User: The target is the ribosomal silencing factor RsfS from Slackia: MAQDKGLTSLEKVMIAANAADDKKATDIVIQDVRDLIGVTDYFVIITAQNNRQISAVINAIEDDEIKLAGVKPLHVEGAREGFWSLMDFGDFVVHVFQPEGRDYYRLDEVWNDAPTVPFEPKPNPNAQ
The starting minibinder is: SEEDEILWQLLKALKIIVKYLIDNGGTIKQVKEAAKEYVKENTGKKVKVDLEEPKKVLKRLRQ

Computed backbone of the complex, before any changes:
Amino acid sequence: MAQDKGLTSLEKVMIAANAADDKKATDIVIQDVRDLIGVTDYFVIITAQNNRQISAVINAIEDDEIKLAGVKPLHVEGAREGFWSLMDFGDFVVHVFQPEGRDYYRLDEVWNDAPTVPFEPKPNPNAQ
Amino acid sequence: SEEDEILWQLLKALKIIVKYLIDNGGTIKQVKEAAKEYVKENTGKKVKVDLEEPKKVLKRLRQ
């Protein structure tokens, strides 16, 4: 990470979740996978309705992680198909699914032995 | 770094395994067991990911 500001992995995870929520993504689930995977600490699993919202979510996460934490993703994969995009930050991994991909692959159920981290989405008083 | 590359290869392999098993009729329980086993066998070791591994994992689970 180039100019890492020293935020904890959980703080960076919350940045990603909030960025996705700001772009009206849904079904945001955070899983503590430290005991199951061992090479990363958290999965953030997000639903975005279509390719445009997926792009908006990915861009918002990148921008907010740079701005607030000084970190960039090491790799991003899956944008071509859009059903399952993956952002690898090293100490956490973001999964962005379209609804069909979320329902088909059920990734959060695959890792449901992992403790979940509470996340409260903002009330949506207006379209954003 | 080499550790970043190892993690990346593991993540890609996990995505391939999950997709392959679901596409070939694996139940979520089978997928869960296969993913956990793959991670256990490959986490904390400097091993290269074999893209043919998903077929082997599925074969074991069908027994």
Where do they meet?

Advisor: The binder's first helix lies across target strand residues, including E77, W84 and L86, and reaches Y104 and Y105. Its second helix meets the target around V110, W111 and D113. All structures and binding effects here are model predictions, so experiments might show something different.

User: What does V18I do in the first helix?

Advisor: Predicted binding is far stronger, and this mutant becomes the parent. Valine touches target W84 and Y105, while isoleucine keeps only W84. Its extra carbon may fill the space beside that ring better, though the contacts alone don't explain so large a gain.

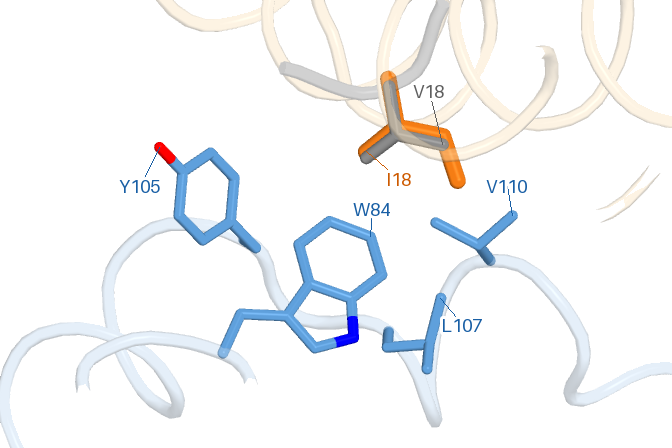
V18I beside target W84, Y105, L107 and V110, with the old side chain gray, the new one orange and target residues blue. The close-ups each come from a single predicted structure, whose polar contacts are dashed; a bond that most other predictions lack is treated as absent in the text.

User: And L7K with G26I?

Advisor: The pair is a large predicted gain, and both edits carry forward. In the first helix, K7 keeps leucine's contact with target V39 but loses T40 and G90. Loop position 26 has no steady target contact before or after. Elsewhere, binder L11 trades target D88 for V39, and binder K15 picks up target L86. Neither edit can be credited alone.

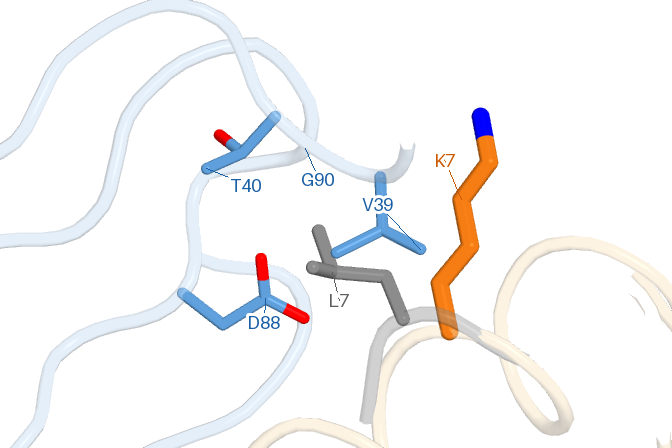
L7K with target V39, T40, D88 and G90.

User: What about I17L and K36H?

Advisor: This mutant is predicted to bind better and becomes the parent. Position 17 stays off the interface. In the second helix, H36 gives up lysine's salt bridge to target D113, keeps W111, and adds packing against target L36 and a hydrogen bond to the V110 backbone. A compact polar ring plausibly suits that mixed surface, although I17L may contribute.

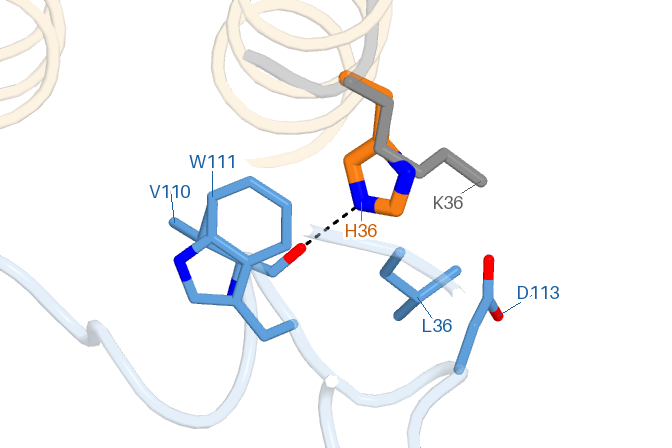
K36H with target L36, V110, W111 and D113.

User: How does K15I with H36W fare?

Advisor: It is a far poorer predicted binder, so the parent stays. In the first helix, K15 forms a salt bridge with target E77 and a hydrogen bond to the W84 backbone. Isoleucine keeps only the packing against W84 and L86. Binder W36 likewise keeps its packing but loses the bond to target V110. Both polar losses may matter.

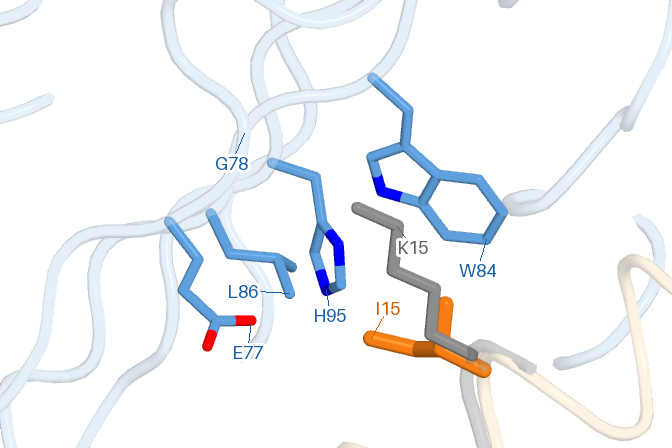
K15I with target E77, G78, W84, L86 and H95.

User: What happens with V31F in the second helix?

Advisor: Predicted binding is weaker, and the edit is dropped. Valine only grazes target V110, whereas phenylalanine rests against it, but binder L14 and A35 both lose target W111. The bulkier ring may disturb how the helices sit.

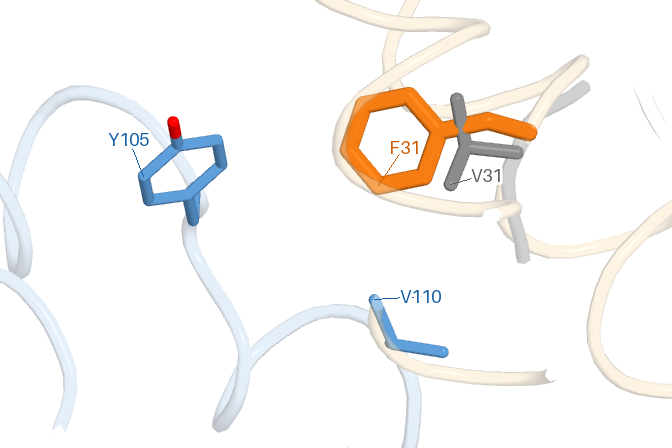
V31F with target Y105 and V110.

User: And K7R with T43P?

Advisor: Predicted binding is about the same, leaving the parent in place. R7 adds a salt bridge to target D88 and contact with G90, while proline removes the binder loop's contact with target G38. Binder D4 and E5 also lose target L74 and H75, so gains and losses may cancel.

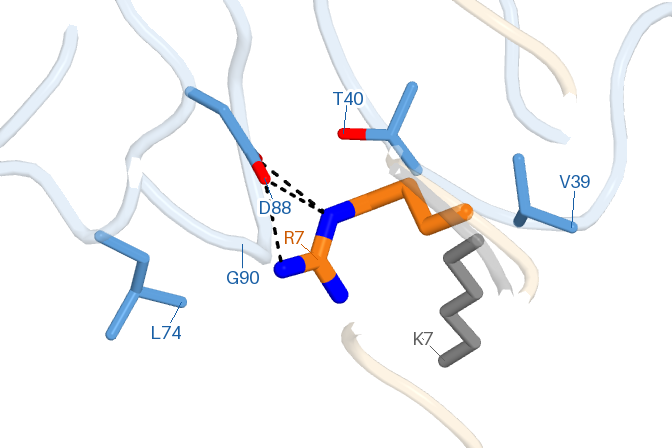
K7R with target V39, T40, L74, D88 and G90.

User: What does D23I do?

Advisor: It is predicted to be tolerated, with no clear change, and is not kept. At the end of the first helix, aspartate's hydrogen bond to target Y104 gives way to glancing contact with Y104 and Y105. That bond appears dispensable.

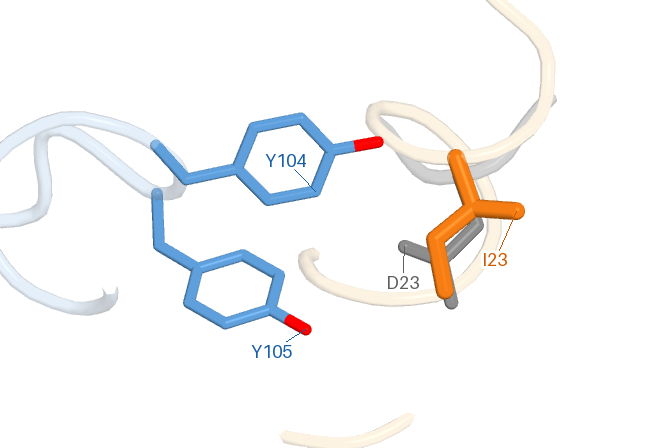
D23I with target Y104 and Y105.

User: How about I22F with H36M?

Advisor: This mutant is predicted to bind about as well as the parent, which stays. In the first helix, F22 retains target Y104 and Y105, reaches V110, and hydrogen-bonds to Y104 through its own backbone. M36 preserves histidine's packing but not its hydrogen bond. The new contacts could be offsetting that loss.

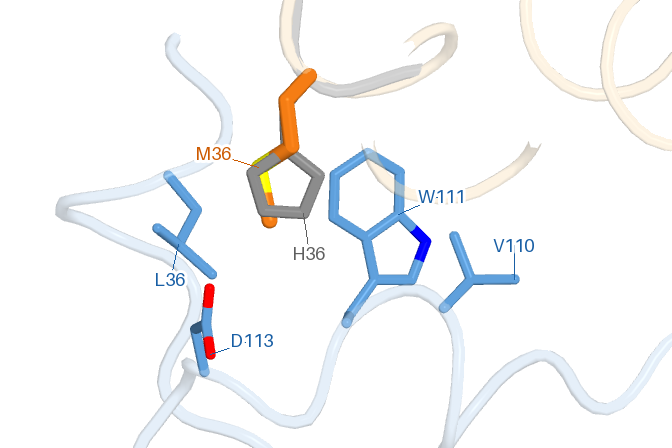
H36M with target L36, V110, W111 and D113.

User: And H36L with V39F in the second helix?

Advisor: Together they are a predicted loss, and neither is kept. Leucine still touches target L36 and W111, but its side chain cannot hydrogen-bond to V110. Binder F39 keeps target I37 and adds target V39 and W111. The missing bond, crowding by the ring, or both could be responsible.

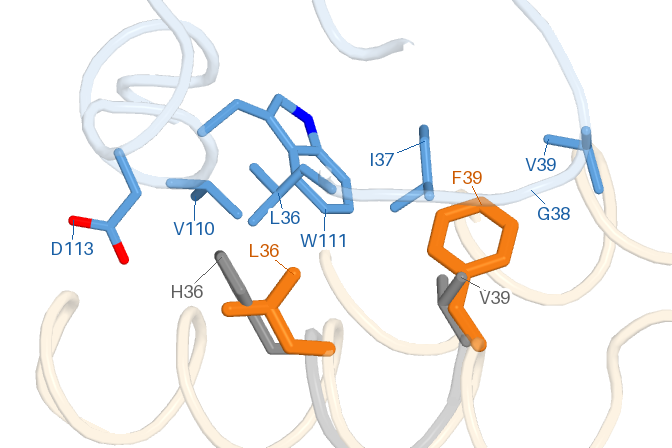
H36L and V39F with target L36, I37, G38, V39, V110, W111 and D113.

User: What comes of K19W?

Advisor: It is predicted to bind worse, so lysine stays. From the first helix, K19 lies against target W84 and Y105, while tryptophan touches only Y105. A slender, flexible chain may fit between those rings more easily.

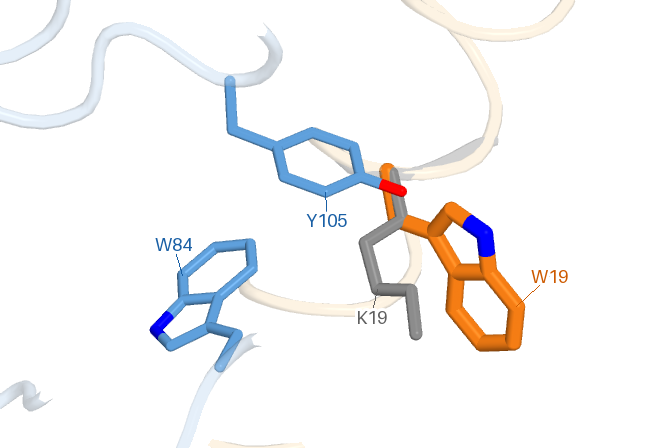
K19W with target W84 and Y105.

User: What about K12R with K15I?

Advisor: The combination is predicted to be damaging and is set aside. In the first helix, R12 turns a simple contact with target E77 into a salt bridge. However, I15 loses lysine's links to E77 and the W84 backbone, and binder I18 loses W84. A bridge from position 12 apparently cannot replace everything K15 does.

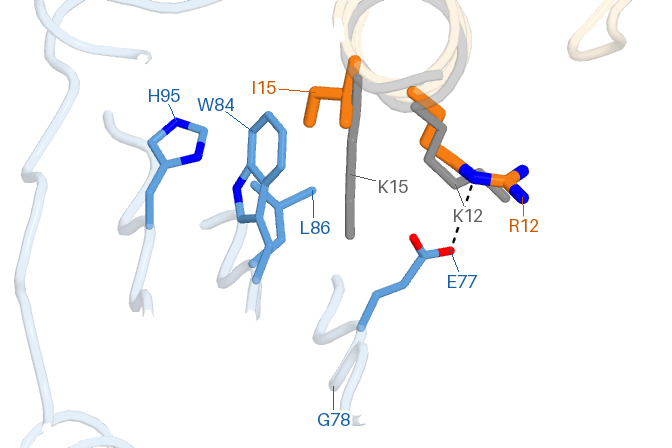
K15I and K12R with target E77, G78, W84, L86 and H95.

User: And K15L with D23N?

Advisor: Predicted binding is far weaker, and the parent is unchanged. N23 preserves the hydrogen bond to target Y104. L15 keeps its packing and adds target H95, but forfeits both polar links, and binder I18 again loses W84. This points to position 15, although no mutant changes it alone.

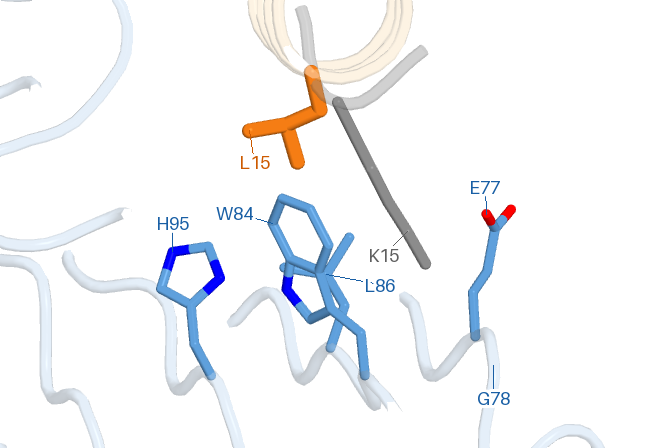
K15L with target E77, G78, W84, L86 and H95.

User: How does W8Y with K19M compare?

Advisor: It is a comparable predicted binder and is not carried forward. In the first helix, Y8 keeps target H75 and D88 but loses E77 and L86. M19 touches both target W84 and Y105, as lysine does, consistent with a flexible chain fitting there.

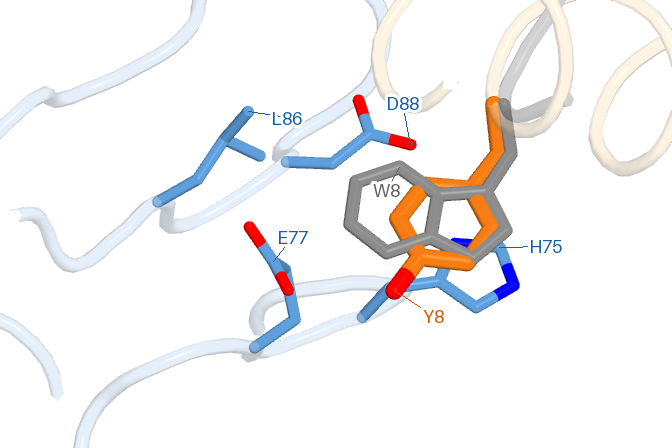
W8Y with target H75, E77, L86 and D88.

User: What do L14R and H36F do?

Advisor: They bring a large predicted loss and are discarded. In the parent, first-helix L14 and second-helix H36 both touch target W111. The mutant cannot be placed reliably on the target, so its contacts are unknown. Putting a charge in a hydrophobic patch and removing histidine's hydrogen bond are possible causes.

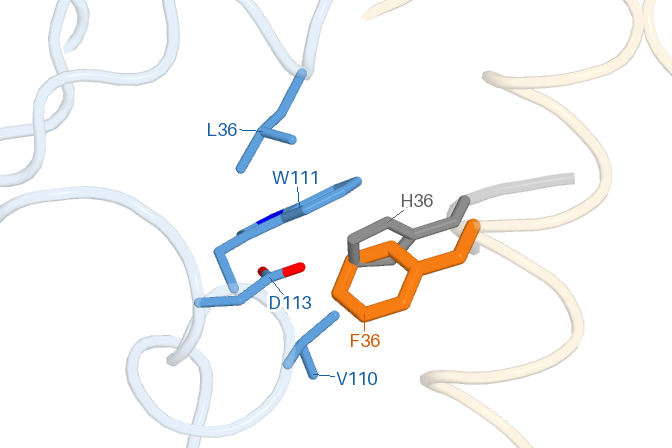
H36F with target L36, V110, W111 and D113.

User: And E5P?

Advisor: This mutant is a poorer predicted binder, so E5 stays. Its hydrogen bond to target H75 disappears, and binder D4 loses target L74. Proline may also alter the start of the first helix.

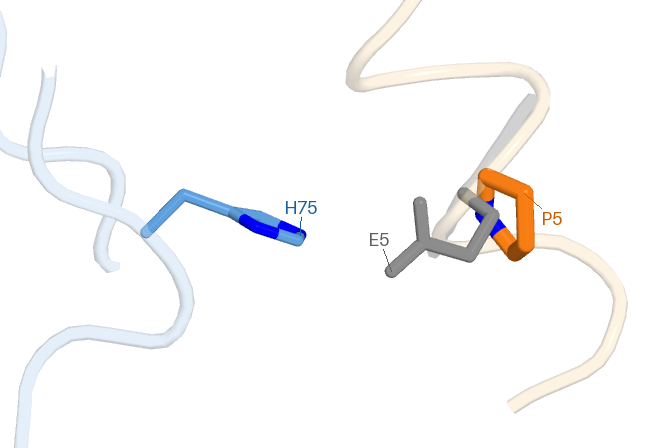
E5P with target H75.

User: What does I22L change?

Advisor: Predicted binding hardly changes, and the parent stands. Leucine covers target Y104 and Y105 as isoleucine does. New hydrogen bonds to Y104 from the binder backbone at positions 22 and 23 bring no evident benefit.

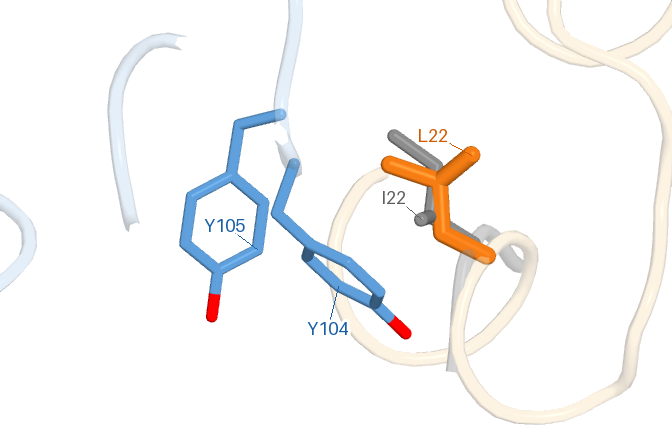
I22L with target Y104 and Y105.

User: Which design is best overall?

Advisor: The parent carrying L7K, I17L, V18I, G26I and K36H is predicted to bind far better than the start, with a confidently modelled interface. Its sequence is: SEEDEIKWQLLKALKILIKYLIDNGITIKQVKEAAHEYVKENTGKKVKVDLEEPKKVLKRLRQ

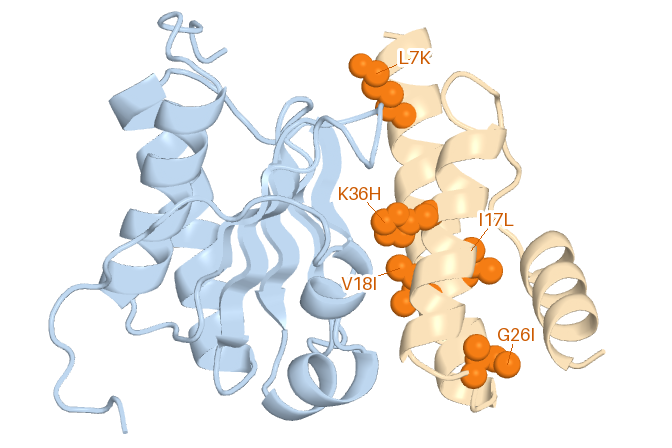
The whole final complex, with the target pale blue, the binder pale orange and side chains that differ from the start as orange spheres.

User: What does this target want from a binder?

Advisor: The predictions favor close hydrophobic packing supported by well-placed polar groups. On the binder's first helix, that means isoleucine at 18 against target W84, lysine at 15 linking to E77 and the W84 backbone, and a flexible chain at 19. Around target W111, they favor keeping binder L14 and H36, whose ring also hydrogen-bonds to the V110 backbone. The evidence for positions 14, 15 and 36 comes from paired edits, as does that for K7, L17 and I26.

Binder positions 22 and 23 look permissive. The predictions argue against large rings at 19 or 31 and proline at 5 and, less directly, against hydrophobic replacements for K15 or a charge at 14.